User: Which surface of the chaperone protein YajL, from Candidatus Hepatoplasma crinochetorum, does this minibinder cover?

Target: MSKNNNVLIIVANGYEDLEFTASFDILKRWGFNVEVAYLLEDNKNYVTSASGLNVLVKETLQSIIAKLNDFNYLMIPGGDANVSRLDKSEYTSKILEHFVKKNKKVAAICAAPILLANRGYLKEKYAICYPAKKYQSILIANGARIKNLNCKADQECSIVIDGNIMTGLDFRTAIKFADQLVKFFN

Starting binder: RLELGSNFDVDDPQGRADLLQVLNDDEKFEVIVESFGLRLSREEIIRILDASPTAAAFNAALRRH

This is the structural model for those sequences.
């Protein structure tokens, strides 16, 4: 059923374990069909998490391009290396353009909001990211509005929804973020 | 356009409190002055904020300095 809602999660090597796993697990428990696609780098059929776990993934970012019409929602976990790799890939740009241009909901947590910021999708929108100068400066330079640069994980500012974009602080909010995804994607 | 009073929503009392807290954090102050192109001291920005009843007045006053 189109309403029951196919979620795409994209990752590269170095994805943040808690942010990915909480979202994946909670979305599946609440009835979403969750597909994972990874940035293929070395002819390996697995992606390695920030903590060193090797996870078998069937779909690549390249192979998922032909299937984007099947998905209603996109979620992107953080991890500095993951986001750096994703940011350099034209497949990331194509995937984000599809969701944003079709007014589909997109969620990004921790460092991942810079993927949206660098592509102009956070211009004049309220957003949050991992609370380090490196990432906060990127969001602000690209026109995002961050109300509280000192936001703590237990504060309301740690998850921000503006239109079809939801952003989250970091791994400390991973479960809270995943719970909010269930509502945001419905 | 990046405007400090709008980014922090200084028309709201909580927004003003949040901005004051950020301005008094050395690392976050660096983010503010770099991101908004400000060449003012912390003390000068706080004085302008205190003298500005609205975000529009605050933004206009920052542009004049």

Model: It covers a target helix and the neighbouring loops, where hydrophobic Ile140 and Leu149 lie among charged residues such as Lys133 and Arg145. Every structure and effect described here is a model's prediction, untested by experiment. Each step mutates the template, meaning the best design so far.

User: What happens with methionine in place of Gln21 and glutamate in place of Asp25?

Model: Gln21, in the binder's second helix, and Asp25, in the following loop, both graze the target's Asn150. Predicted binding is weaker, so the template stays. The variant cannot be placed reliably, which leaves the cause unclear.

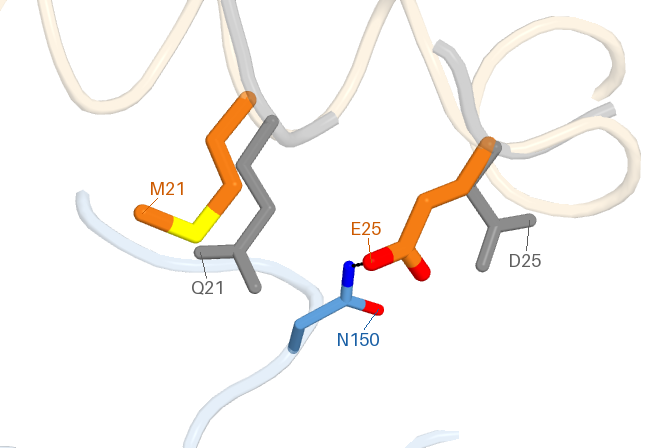
Methionine at 21 and glutamate at 25 near the target's Asn150, with old side chains gray, new ones orange and target residues blue. Each close-up shows one of several predicted models, with close polar atoms joined by dashes; the description keeps to bonds found in a majority of the models.

User: And alanine in place of Asn7?

Model: Asn7, in the first helix, hydrogen-bonds to the target backbone at Ala144 and Ile146 and rests against Arg145. The mutation is predicted to strengthen binding and enters the template. Ala7 bonds backbone to backbone with Ile146, while the binder's Ser6 gains a backbone bond to Arg145 and Phe8 meets Ile146. A smaller side chain may let the main chains pair, outweighing contacts lost elsewhere.

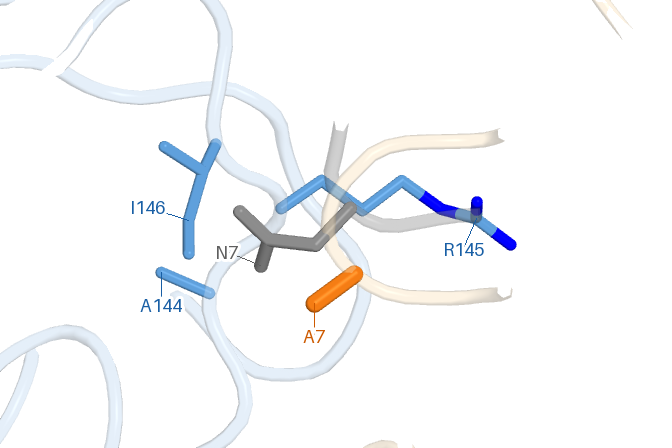
Alanine in place of Asn7, beside the target's Ala144, Arg145 and Ile146.

User: What about glutamate in place of both Asp25 and Phe36?

Model: Asp25 brushes the target's Asn150, and Phe36, in the third helix, lies against its Ile140. Predicted affinity is much lower, and neither mutation stays. No dependable binding arrangement emerges. A charge beside hydrophobic Ile140 is plausibly costly, though the two effects cannot be separated.

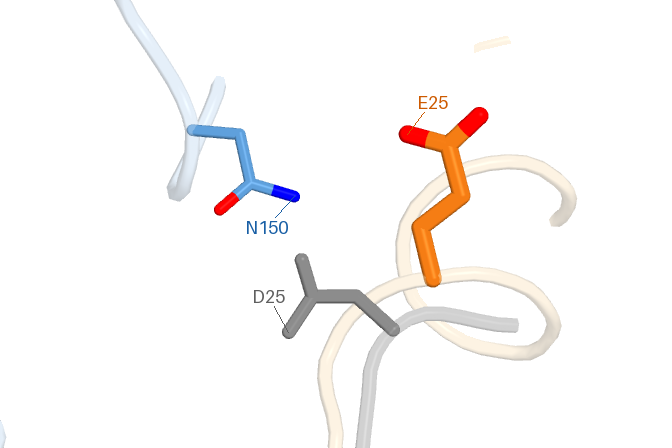
Glutamate in place of Asp25 near the target's Asn150, overlaid on the template's pose.

User: How do arginine in place of Leu2 and glutamine in place of Glu34 fare?

Model: Leu2, in the opening loop, contacts the target's Glu124, Gly143 and Arg145, while Glu34, in the third helix, forms a salt bridge with its Lys133. The pair is predicted to weaken binding greatly and is dropped. The variant's placement is uncertain, but losing either leucine's packing or glutamate's charge could matter.

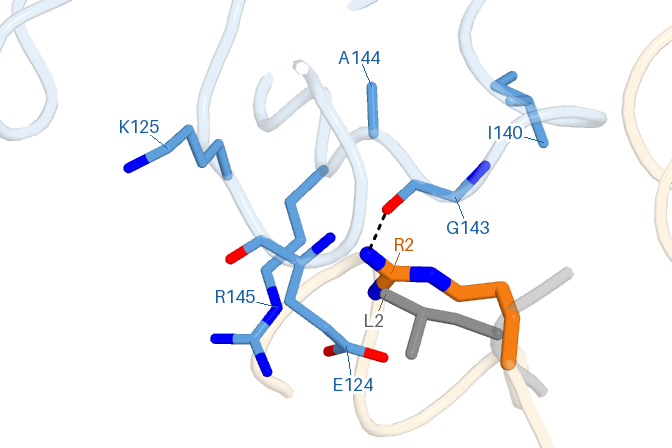
Arginine in place of Leu2, with target residues including Glu124, Gly143 and Arg145.

User: What does threonine in place of Ser35 do?

Model: Ser35, in the third helix, sits against the target's Ile140. Predicted binding is much weaker, so serine stays. There is no trustworthy pose to inspect, though the extra methyl group may fit poorly as this template sits on the target.

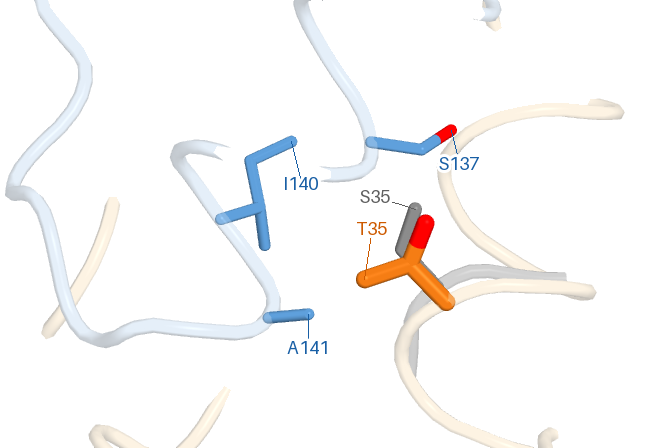
Threonine in place of Ser35, near the target's Ser137, Ile140 and Ala141.

User: And methionine in place of Lys28?

Model: Lys28, in the third helix, hydrogen-bonds to the target's Gln136 and Pro131 backbone and leans on Leu149 and Asn150. Predicted affinity is much higher, making this the template. Met28 settles against the target's Lys133 and Gln136, and the binder shifts. Its Phe8 trades Leu149 for Ile140, Asp9 reaches Tyr126, and Gln14 bonds to Asn148. Removing a positive charge near Lys133 while keeping a flexible chain probably favors the new fit.

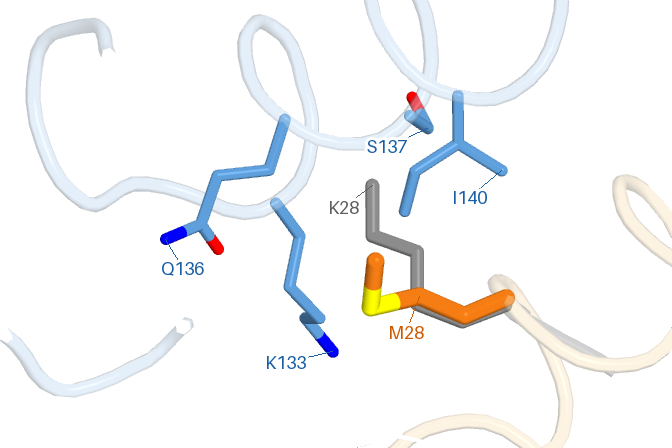
Methionine in place of Lys28 by the target's Lys133, Gln136, Ser137 and Ile140, with the old binder overlaid on the new pose.

User: What about leucine in place of Gln21 with valine in place of Ile32?

Model: Gln21 now hydrogen-bonds to the target's Asn150, and Ile32, in the third helix, skims its Ile140. Predicted binding is essentially unchanged, and the template is retained. Both new residues touch those same partners lightly. Gains elsewhere, including the binder's Val31 against the target's Ala141, may offset the lost bond.

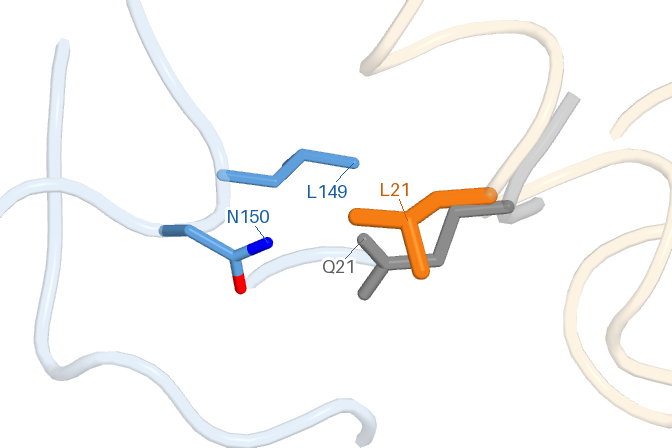
Leucine in place of Gln21, beside the target's Leu149 and Asn150.

User: Suppose the step puts arginine in place of Leu2 and phenylalanine in place of Met28?

Model: Leu2 rests on the target's Glu124 and Gly143, and Met28 on its Lys133 and Gln136. Predicted affinity is lower, so both are kept as they were. Arg2 bonds to the Ile140 backbone, and Phe28 spreads onto Ser137, Ile140 and Leu149 as well, but the binder's Asp18 loses its bond to Asn148. Broader contact need not mean a better fit, and either mutation could be responsible.

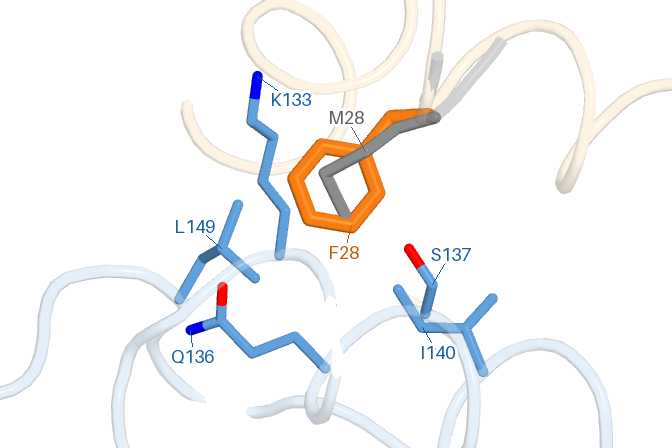
Phenylalanine in place of Met28, among the target's Lys133, Gln136, Ser137, Ile140 and Leu149.

User: And aspartate in place of Leu38?

Model: Leu38, in a loop after the third helix, has no lasting contact with the target. The mutation is predicted to weaken binding and is discarded. Asp38 has none either, yet the binder's Leu2 leaves Glu124 and its Asp9 leaves Tyr126. The effect seems indirect, perhaps through the binder's own packing.

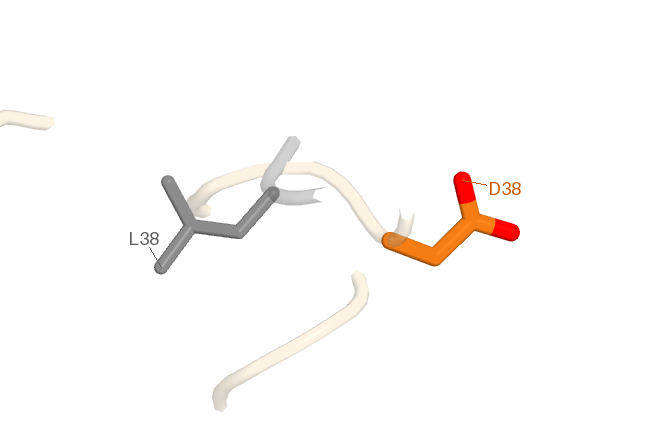
Aspartate in place of Leu38, with the old binder overlaid on the new pose and no target residue close enough to draw.

User: What comes of methionine in place of Asp9?

Model: Asp9, in the loop after the first helix, lies against the target's Tyr126, hydrogen-bonds to it and forms a salt bridge with Arg145. Predicted binding is far weaker, and aspartate stays. Methionine touches both partners but makes neither polar interaction, which likely explains the loss. The binder's Ala7 and Asp18 also lose their bonds to the target backbone.

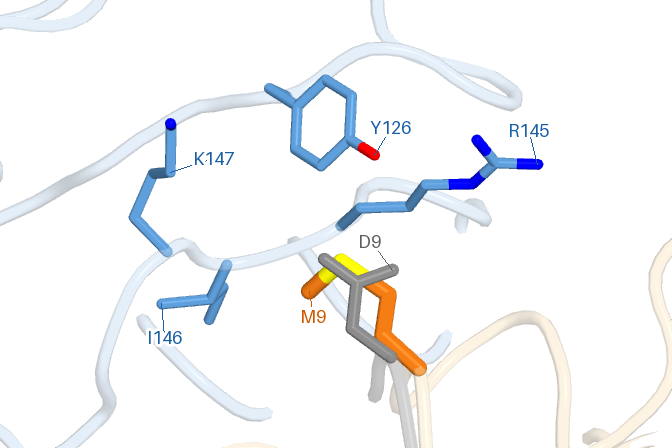
Methionine in place of Asp9, by the target's Tyr126, Arg145, Ile146 and Lys147.

User: How about methionine in place of Arg1 with threonine in place of Ser35?

Model: Arg1, at the binder's tip, has no steady partner, and Ser35 now rests on the target's Ala141. Predicted affinity is higher, and both mutations join the template. Met1 grazes the target's Glu124, Thr35 stays on Ala141, and Leu2 gains contact with Arg145. Threonine may be tolerated now because it faces small Ala141 instead of Ile140, but neither mutation can be credited alone.

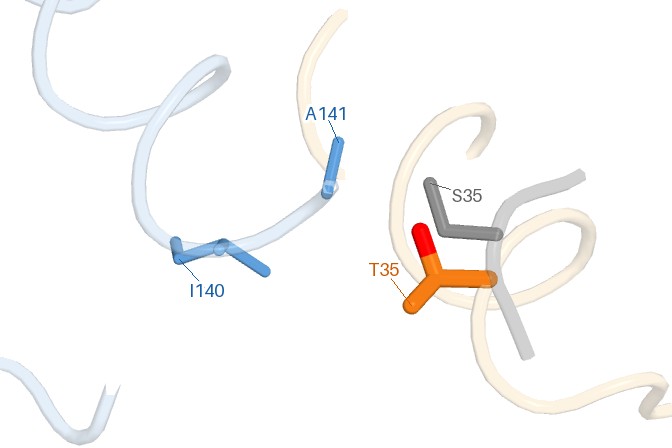
Threonine in place of Ser35, beside the target's Ile140 and Ala141.

User: And threonine in place of Leu2 with proline in place of Asp9?

Model: Leu2 lies along the target's Glu124 and Arg145, while Asp9 holds its Tyr126 and Arg145. This step is predicted to weaken binding sharply and is not kept. Thr2 only brushes Glu124 and Gly143, Pro9 only brushes Tyr126 and Ile146, and Ser6 loses its bond to Arg145. Loosening two anchors together probably accounts for it.

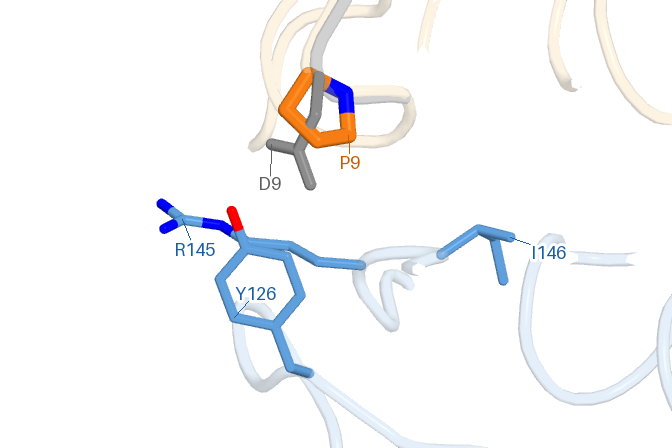
Proline in place of Asp9, near the target's Tyr126, Arg145 and Ile146.

User: What does tyrosine in place of Ile32 do?

Model: Ile32 makes just glancing contact with the target's Ile140. Predicted affinity is much lower, so isoleucine remains. Tyr32 finds no stable partner, the binder's Leu2 loses its packing, and Asp9 loses its bond to Tyr126. The bulky ring may disturb how the binder sits, whereas the smaller valine appears tolerable.

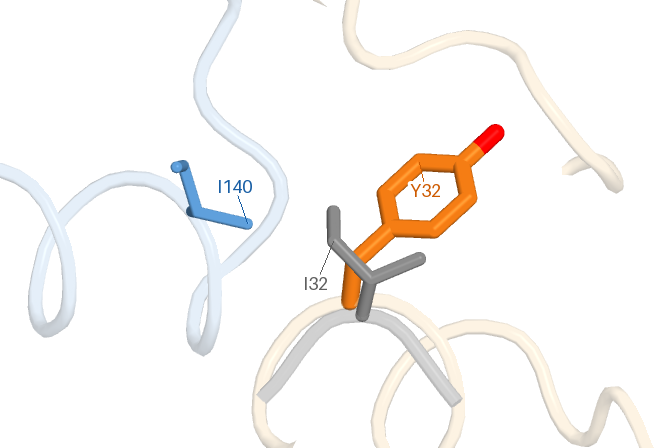
Tyrosine in place of Ile32, with the target's Ile140.

User: What about alanine in place of Asp9?

Model: Asp9 still bonds to the target's Tyr126 and pairs with its Arg145. With alanine, predicted binding is weaker, and the template stands. Ala9 makes no persistent contact, although Ala7 and Phe8 regain the target's Ile146. As with methionine and proline, the missing carboxylate is the likely cost.

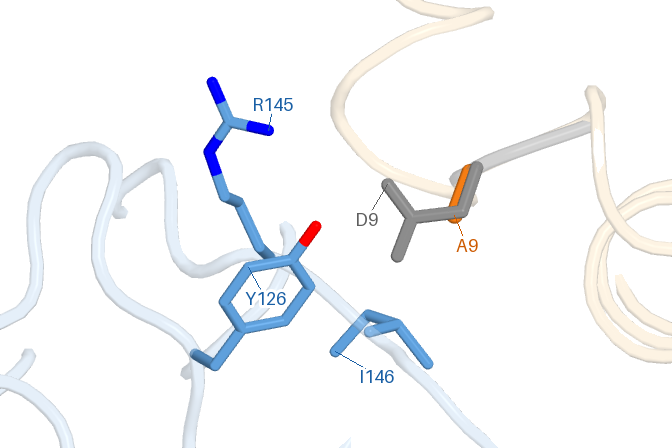
Alanine in place of Asp9, near the target's Tyr126, Arg145 and Ile146.

User: And lysine in place of Ala7 with tyrosine in place of Ile32?

Model: Ala7 lightly touches the target's Arg145, as Ile32 does its Ile140. Predicted binding is much weaker, and neither is adopted. Lys7 forms a salt bridge with Glu124 and meets Gly143, but Tyr32 lacks a partner, and the same Leu2 and Asp9 contacts vanish as with tyrosine alone. Tyrosine could explain the result, leaving lysine's effect unclear.

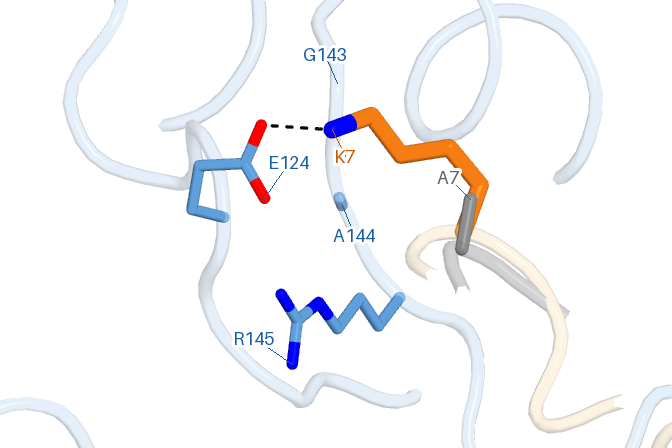
Lysine in place of Ala7, by the target's Glu124, Gly143, Ala144 and Arg145.

User: What happens with arginine in place of Leu2 and alanine in place of Thr35?

Model: Leu2 contacts the target's Glu124 and Arg145, and Thr35 its Ala141. Predicted affinity is far lower, so the template is unchanged. Arg2 bonds to the Ala141 backbone and Ala35 still touches that residue, but Ser6 loses its bond to Arg145 and Asp9 leaves Tyr126. Arginine may suit the neighbourhood of positive Arg145 poorly, though it never appears as a lone mutation.

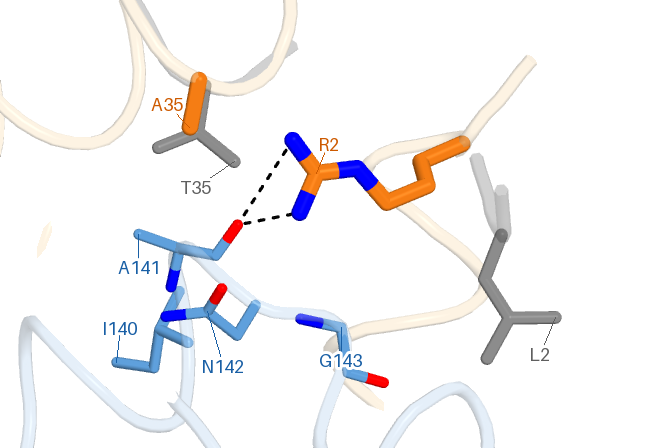
Arginine at 2 and alanine at 35 near the target's Ile140 to Gly143, with the old binder overlaid on the new pose.

User: Which design is best overall?

Model: It is the template carrying Met1, Ala7, Met28 and Thr35. Its predicted binding is much stronger than the starting binder's, and its interface is modelled with confidence.

Final binder: MLELGSAFDVDDPQGRADLLQVLNDDEMFEVIVETFGLRLSREEIIRILDASPTAAAFNAALRRH

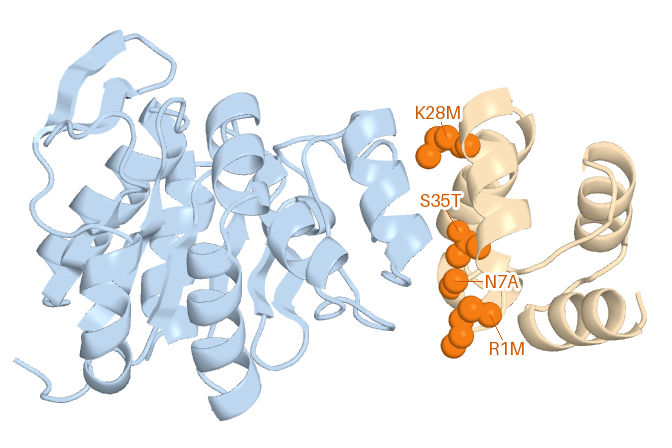
The final complex, with the target pale blue, the binder pale orange and side chains that differ from the start as orange spheres.

User: So what does this target want from a binder?

Model: The predictions favor aspartate at binder position 9, engaging the target's Tyr126 and Arg145, supported by leucine at 2, the Ser6 backbone and a small residue at 7. At 28 they favor uncharged, flexible methionine against the target's Lys133, whose charge is met by the binder's Asp25 and Glu27. The binder's Phe8 covers Ile140, its Val31 and Thr35 cover Ala141, and its polar Gln14, Asp18 and Gln21 bond along the target loop from Asn148 to Asn150, although most of these positions are never varied alone.

The predictions argue against removing the carboxylate at 9, keeping lysine at 28, or placing tyrosine at 32 or aspartate at 38. Less certainly, they disfavor arginine at 2. The preference at 35 appears to depend on the rest of the design, so it deserves a fresh look whenever the pose shifts.